# An antibody Fv against ClpS, edit by edit

Our starting design is an antibody Fv lying across a mostly helical face of its target, the Clp protease adapter ClpS from Streptomyces coelicolor.

Here is the target: MEIEKTESAEEVFAVPEPDVPWVTIVHNDPVNLMSYVTYVFQSYFGYSKDKATKLMMDVHHKGRAVVSSGSREEMERDVQAMHGYGLWATLQQDRK

And the starting design: VH: QVQLVQSGAEVKKPGASVKVSCKASGYTFTFYLMHWVRQAPGQGLEWMGRIAPARGYTKYAPRLQDRVTMTRDTSTSTVYMELSSLRSEDTAVYYCARTDLEEPPEFYWGQGTTVTVSS VL: DVVMTQSPLSLPVTLGQPASISCKSSQSLYDAVFGNPLNWFQQRPGQSPRRLIYEASNRASGVPDRFSGSGSGTDFTLKISRVEAEDVGVYYCMQDLKEPWTFGQGTRLEIK

The predicted pose of the binder on its target:
Amino acid sequence: MEIEKTESAEEVFAVPEPDVPWVTIVHNDPVNLMSYVTYVFQSYFGYSKDKATKLMMDVHHKGRAVVSSGSREEMERDVQAMHGYGLWATLQQDRK
Amino acid sequence: QVQLVQSGAEVKKPGASVKVSCKASGYTFTFYLMHWVRQAPGQGLEWMGRIAPARGYTKYAPRLQDRVTMTRDTSTSTVYMELSSLRSEDTAVYYCARTDLEEPPEFYWGQGTTVTVSS
Amino acid sequence: DVVMTQSPLSLPVTLGQPASISCKSSQSLYDAVFGNPLNWFQQRPGQSPRRLIYEASNRASGVPDRFSGSGSGTDFTLKISRVEAEDVGVYYCMQDLKEPWTFGQGTRLEIK
Repeated sequence: MEIEKTESAEEVFAVPEPDVPWVTIVHNDPVNLMSYVTYVFQSYFGYSKDKATKLMMDVHHKGRAVVSSGSREEMERDVQAMHGYGLWATLQQDRK
Repeated sequence: QVQLVQSGAEVKKPGASVKVSCKASGYTFTFYLMHWVRQAPGQGLEWMGRIAPARGYTKYAPRLQDRVTMTRDTSTSTVYMELSSLRSEDTAVYYCARTDLEEPPEFYWGQGTTVTVSS
Repeated sequence: DVVMTQSPLSLPVTLGQPASISCKSSQSLYDAVFGNPLNWFQQRPGQSPRRLIYEASNRASGVPDRFSGSGSGTDFTLKISRVEAEDVGVYYCMQDLKEPWTFGQGTRLEIK
């Protein structure tokens, strides 16, 4: 399945920087229950309930959270998985 | 239909290792944790740990963490549990199990794998 | 670890009569996001366990309505309104609020 590059409120980049890791960002949405979002982070990423809840609270209160980082290919798969769970997710490079 | 099919019974000597497999079918393998729970003869249930198949991240029960390793092969949708330095008290039926918080939530168990540790 | 304590450990019951099993946790299972993540399992002789109840009081798919769960916090109960011969087995409570999951010792239900 192809990964569609979603134009979100986030940045659009012309050229990726080599050797900068990628991140998967989950965004707040009004449809999904807090318990479901927490469950997704535990089930897919294997996070503890405490870590998954903290990430879910960031999504809920801050509008988004970085839920994973790695190669572009890994993050594309993670974004696609989050979409499979019905969550809003995007990828970008982790620029500092 | 979700199925969890485990490998066959094993007989081991103390000090050996055992590796039990659990083949999943009927669902997206990488979307759900796989748990391992064991039951010694005539005894209750003990959680051993779980693996998230997408990246292979694990968490183990503290009592077992020095001896248990869980891995997976996403190409065959199979999870493995290896228990090393076996003792007679490790004689048990070993189950893989999958749970979720979907609606309605489901809880599936494998058929169990008997491991006997005897000299 | 959360300790789960069941009583009684042995429960002989006359067919058609009610049965009740208590499960107590060493700390509250209440969580603002997850409620009370307390499960009840039935294990018939020679079989894998089967979930009867999740989140303290919800029946799992295909479970007869004679099974009900109640309780919150630290005190939970499984009730069978009228015991049938097929109900023979061992019943376990389990908390999945925290890892490690922990189970009660089991309650063996027998027909007397």

Binder residues carry H: or L: for the heavy or light chain, each numbered sequentially, and target residues have no prefix. Every structure and binding effect here is computed, not measured.

H:Phe31 rests against Ala81, Gly84 and Tyr85, and H:Leu101 against Tyr39. H:Arg50 hydrogen-bonds to the Gly46 backbone, while H:Arg55 pairs with Asp78. The light chain covers Met34, Ser35, Thr38, Lys49 and Met56. We compare each candidate with the parent, the best design so far, and carry edits forward only when they improve on it.

## H:T30I/H:L101Y/L:V33Q

The predicted affinity of this variant comes out behind the parent's. H:Tyr101 adds contacts with Ser35 and Tyr36, and H:Ile30 stays peripheral. L:Gln33 trades packing against Met34 and Met56 for hydrogen bonds to Thr38 and Thr53, possibly a poor exchange, though we cannot separate the three edits.

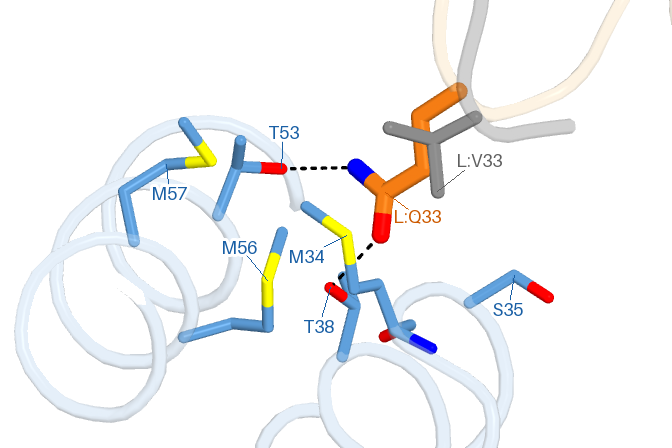
Here is L:V33Q near Met34, Thr38, Thr53 and Met56, with the old side chain gray, the new one orange and target residues blue. Here and below, any dashes link polar atoms that lie close in one sampled model; the text goes by what most predictions agree on, which may be fewer bonds.

## H:Y32Q/H:R50K/H:L101I

For this variant, computed affinity holds steady. H:Lys50 preserves the bond to Gly46, H:Ile101 adds Gln42, and H:Gln32 remains marginal. Meanwhile, H:Phe31 exchanges Gly84 and Tyr85 for a backbone bond to Ser43.

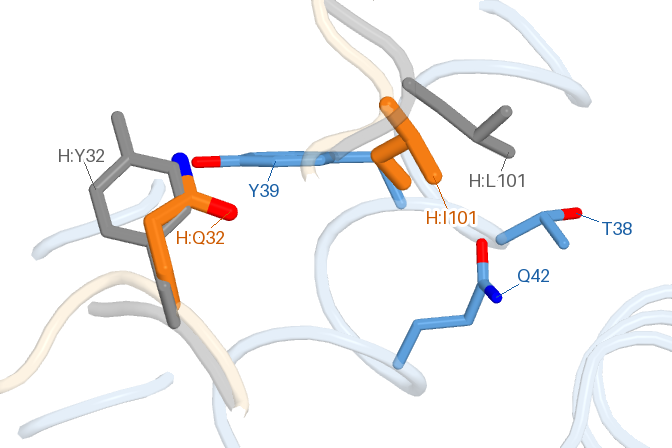
We see H:L101I and H:Y32Q near Tyr39 and Gln42, with the old binder overlaid on the new pose.

## H:T30I/H:R55K/L:P37N

After these edits, binding is predicted to improve, giving us a new parent. H:Lys55 keeps the Asp78 salt bridge and also lies against Tyr44 and Phe45. L:Asn37 hydrogen-bonds to Lys49, where proline had no lasting contact. H:Ile30 still only grazes the target, so the other two seem likelier contributors.

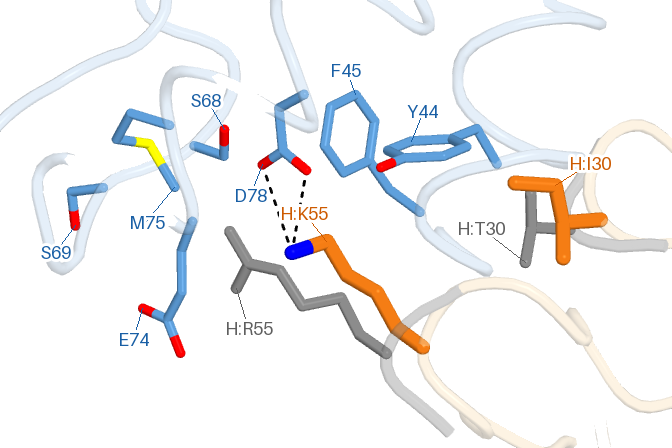
H:R55K and H:T30I appear with Tyr44, Phe45 and Asp78.

## H:L33A

The binder with H:L33A is expected to match the parent. Alanine gives up leucine's packing against Gln42 and Ser43, which suggests that this packing contributes little.

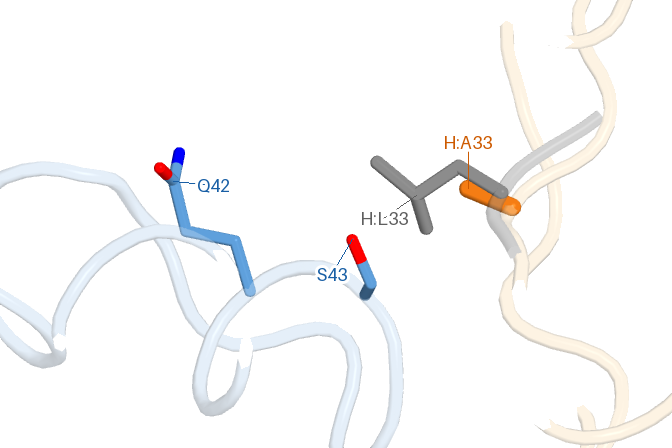
H:L33A sits beside Gln42 and Ser43.

## H:F31Q/H:L33S/H:A54V

Set against the parent, this candidate's modelled affinity falls behind. The pose shifts, and H:Gln31 leaves Gly84 and Tyr85 to bond with Tyr39 and Ser43. H:Ser33 loses leucine's packing, while H:Val54 stays on Tyr44. H:Lys55 now approaches Arg77, a potentially repulsive pairing.

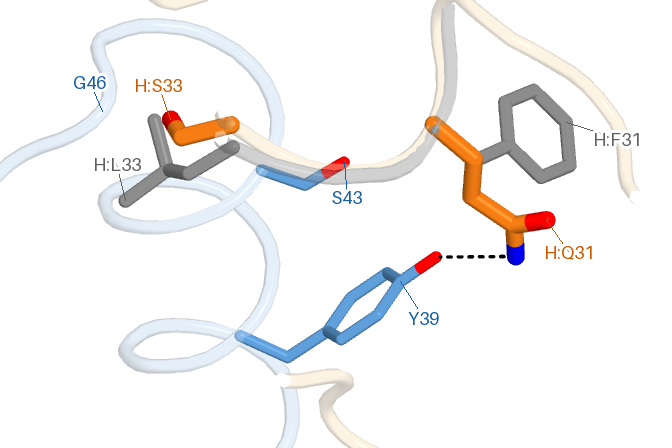
H:F31Q and H:L33S appear near Tyr39, Ser43 and Gly46, with the old binder overlaid on the new pose.

## H:F31T

For the H:F31T variant, predicted affinity declines. Threonine keeps both the packing and the backbone bond with Tyr85, but loses Gly84. Since this edit stands alone, we can infer that the broad phenyl ring matters, probably because glycine leaves a flat patch for it to cover.

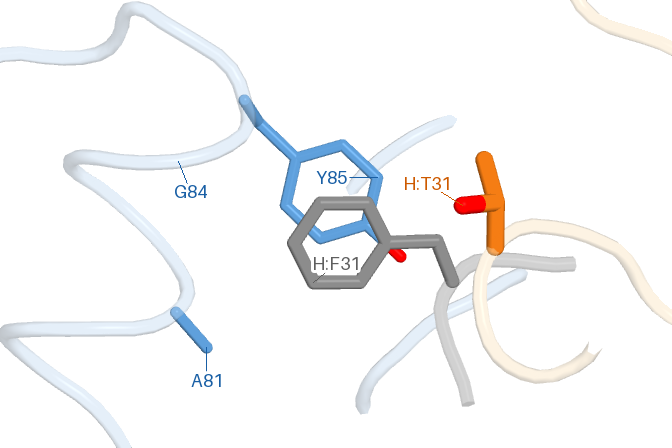
H:F31T faces Ala81, Gly84 and Tyr85.

## L:N37D

Computed binding after L:N37D is about unchanged. The hydrogen bond to Lys49 becomes a salt bridge, and L:Asp31 forms another. The cost of stripping water from those charges, or the heavy-chain packing lost at Gln42 and Gly46, may cancel any gain.

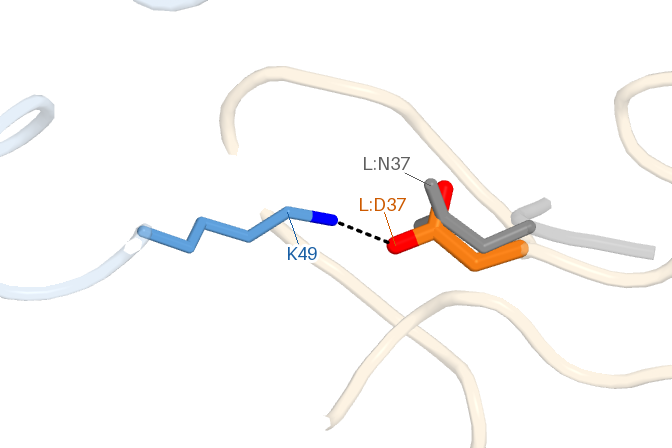
L:N37D is shown beside Lys49.

## H:R50M

The binder with H:R50M is predicted to underperform the parent. Methionine cannot donate arginine's hydrogen bond to the Gly46 backbone and hardly reaches that residue. Recall that lysine kept the bond in a candidate that held level, so a donor seems useful here.

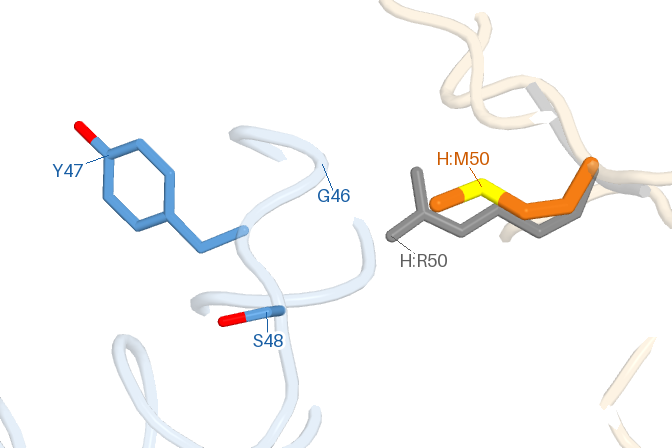
H:R50M lies near Gly46, Tyr47 and Ser48.

## H:L33N/H:A54M/H:D100V

This variant's predicted affinity comes out far behind the parent's. Beforehand, H:Leu33 meets Gln42 and Ser43, H:Ala54 meets Tyr44, and H:Asp100 brushes Tyr39. Afterward, the binder cannot be placed reliably, so contacts cannot explain the drop.

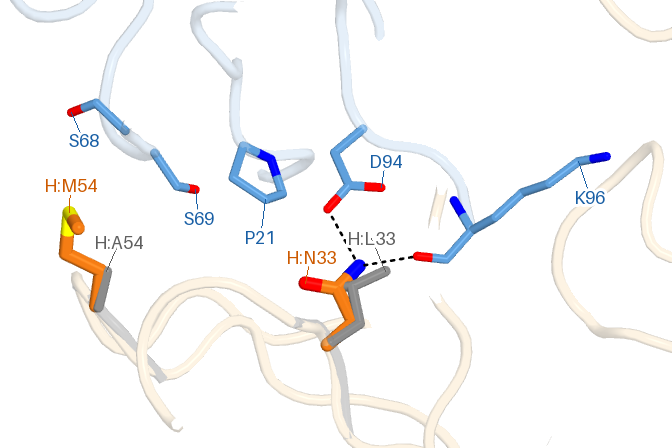
H:L33N and H:A54M are drawn with Pro21, Ser68 and Asp94, with the old binder overlaid on the new pose.

## L:V33I

For L:V33I, modelled affinity improves slightly, and this becomes the parent. Isoleucine touches Met34, Ser35 and Met56, just as valine does. Its extra carbon may fill the space by the methionines better, although a few contacts elsewhere disappear.

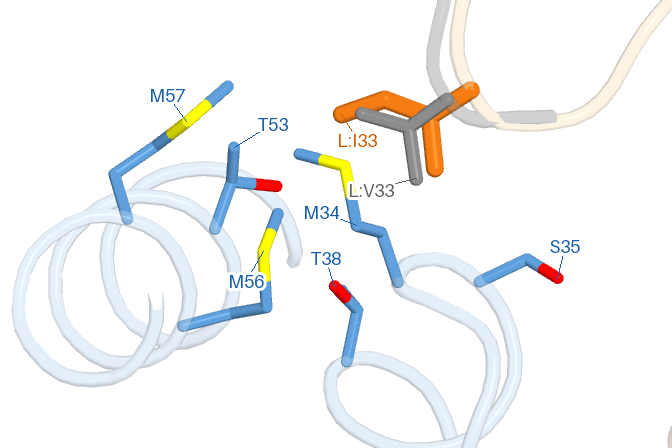
L:V33I sits among Met34, Ser35 and Met56.

## H:Y57K/H:L101I/L:L97F

Predicted binding after these edits is slightly improved, so we keep all three. H:Lys57 settles against Gly46, which tyrosine only skimmed. H:Ile101 extends from Tyr39 to Ser35 and Tyr36. L:Phe97 retains the backbone bond to Lys49, which also gains a salt bridge from L:Asp31. We cannot credit any single edit.

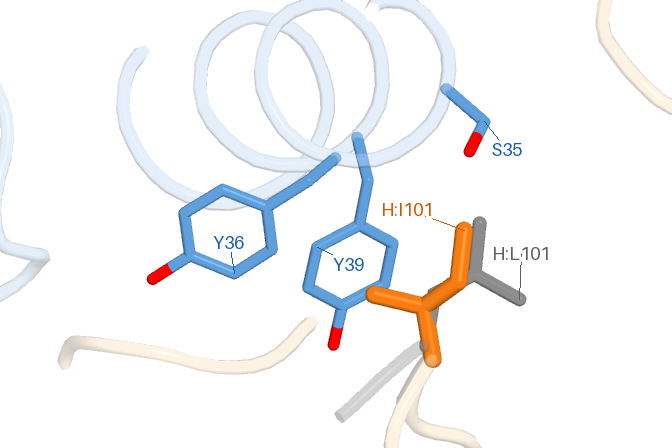
H:L101I appears with Ser35, Tyr36 and Tyr39.

## H:F31L/H:K57S/L:F34D

This binder is expected to underperform the parent by a wide margin. H:Leu31 loses Gly84, and H:Ser57 swaps Gly46 packing for a bond to the Phe45 backbone. L:Asp34 pairs with Lys49 but surrenders the ring's packing across Ser35, Thr38 and Lys49. The new polar contacts apparently cannot replace two aromatic surfaces.

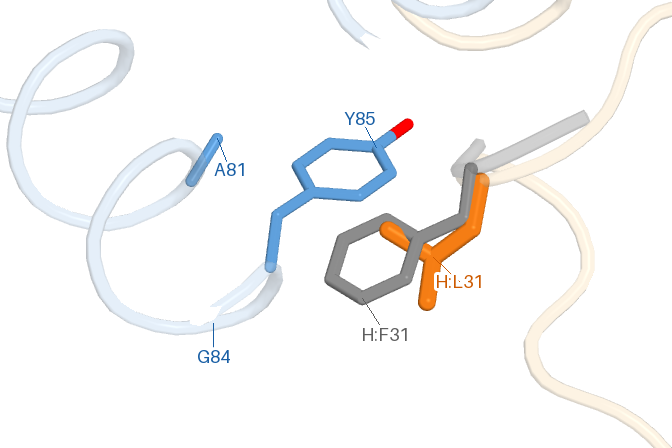
H:F31L is shown against Ala81, Gly84 and Tyr85.

## H:I101V

The computed affinity of H:I101V comes out even with the parent's. Valine loses Ser35 but holds Tyr36 and Tyr39, so reaching the serine looks dispensable.

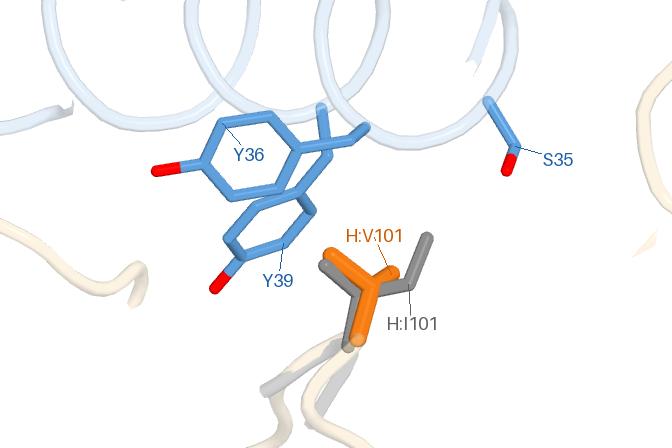
H:I101V lies beside Ser35, Tyr36 and Tyr39.

## H:I30S/H:F31H/L:F34Q

For this candidate, predicted affinity declines. H:Ser30 remains at the fringe, H:His31 keeps Tyr85 without Gly84, and L:Gln34 replaces ring packing with a hydrogen bond to Lys49. Again, losing the two phenylalanines is a plausible cause.

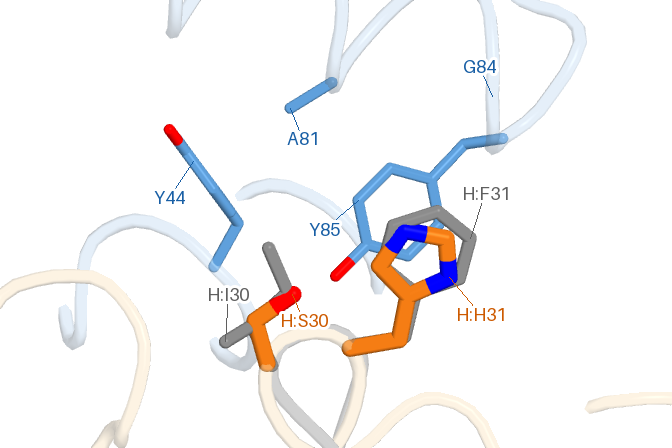
H:F31H and H:I30S appear with Tyr44, Gly84 and Tyr85.

## H:F31I/H:R50D/L:N37F

Modelled binding after these edits is greatly reduced. H:Ile31 misses Gly84, and H:Asp50, unable to donate a hydrogen bond, lets go of Gly46. L:Phe37 presses against Lys49, which asparagine only brushed in the parent, while the L:Asp31 salt bridge disappears. Any of these losses could contribute.

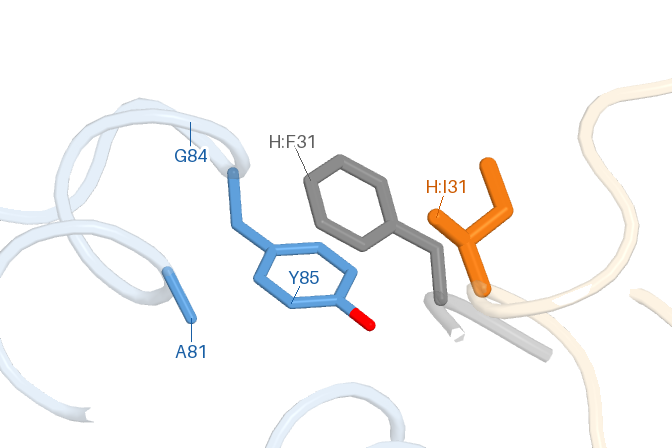
H:F31I is drawn with Ala81, Gly84 and Tyr85.

## H:F31Y/H:D100M/H:I101V

The binder with these edits is predicted to match the parent. H:Tyr31 preserves the contacts with Gly84 and Tyr85, as we might expect from its similar ring. H:Met100 loses only a glancing contact with Tyr39, and H:Val101 again keeps both tyrosines.

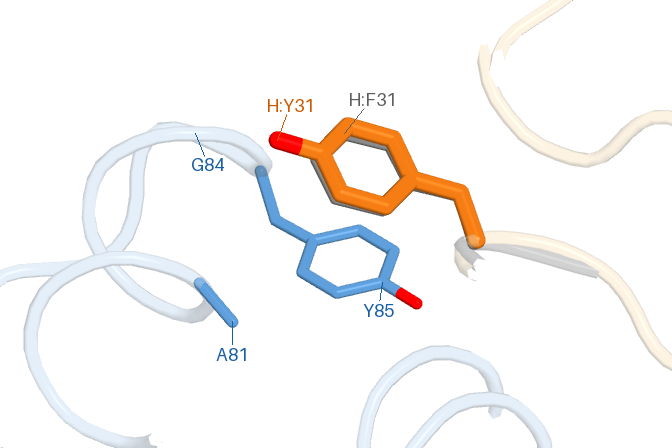
H:F31Y appears beside Ala81, Gly84 and Tyr85.

## What the predictions favor

The best design carries H:T30I/H:R55K/H:Y57K/H:L101I/L:V33I/L:P37N/L:L97F. It is predicted to bind far better than the start, with a confidently modelled interface.

Here is its sequence: VH: QVQLVQSGAEVKKPGASVKVSCKASGYTFIFYLMHWVRQAPGQGLEWMGRIAPAKGKTKYAPRLQDRVTMTRDTSTSTVYMELSSLRSEDTAVYYCARTDIEEPPEFYWGQGTTVTVSS VL: DVVMTQSPLSLPVTLGQPASISCKSSQSLYDAIFGNNLNWFQQRPGQSPRRLIYEASNRASGVPDRFSGSGSGTDFTLKISRVEAEDVGVYYCMQDFKEPWTFGQGTRLEIK

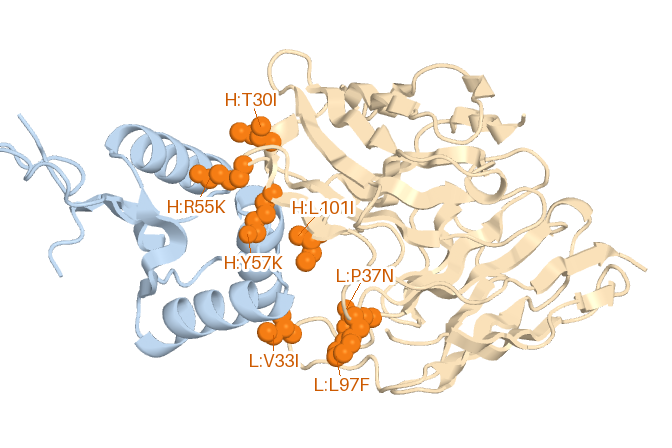
The whole final complex shows ClpS in pale blue and the binder in pale orange, with side chains that differ from the start as orange spheres.

So what does ClpS want? On the heavy chain, the predictions favor phenylalanine or tyrosine at H:31 to cover Gly84 and Tyr85, and a long hydrogen-bond donor at H:50 for Gly46. Isoleucine or valine at H:101 suits Tyr36 and Tyr39. Lysine at H:55 reaches Asp78 while packing against aromatic neighbors, though we never see that edit alone.

On the light chain, they favor isoleucine at L:33 beside Met56, phenylalanine at L:34 across Ser35 and Thr38, and polar partners around Lys49, where additional negative charge brings no clear benefit.

They disfavor removing the donor at H:50 or shrinking the ring at H:31. Judging from combined edits, we should also avoid trading the hydrophobic packing at L:33 and L:34 for polar side chains, even when those form new hydrogen bonds or salt bridges.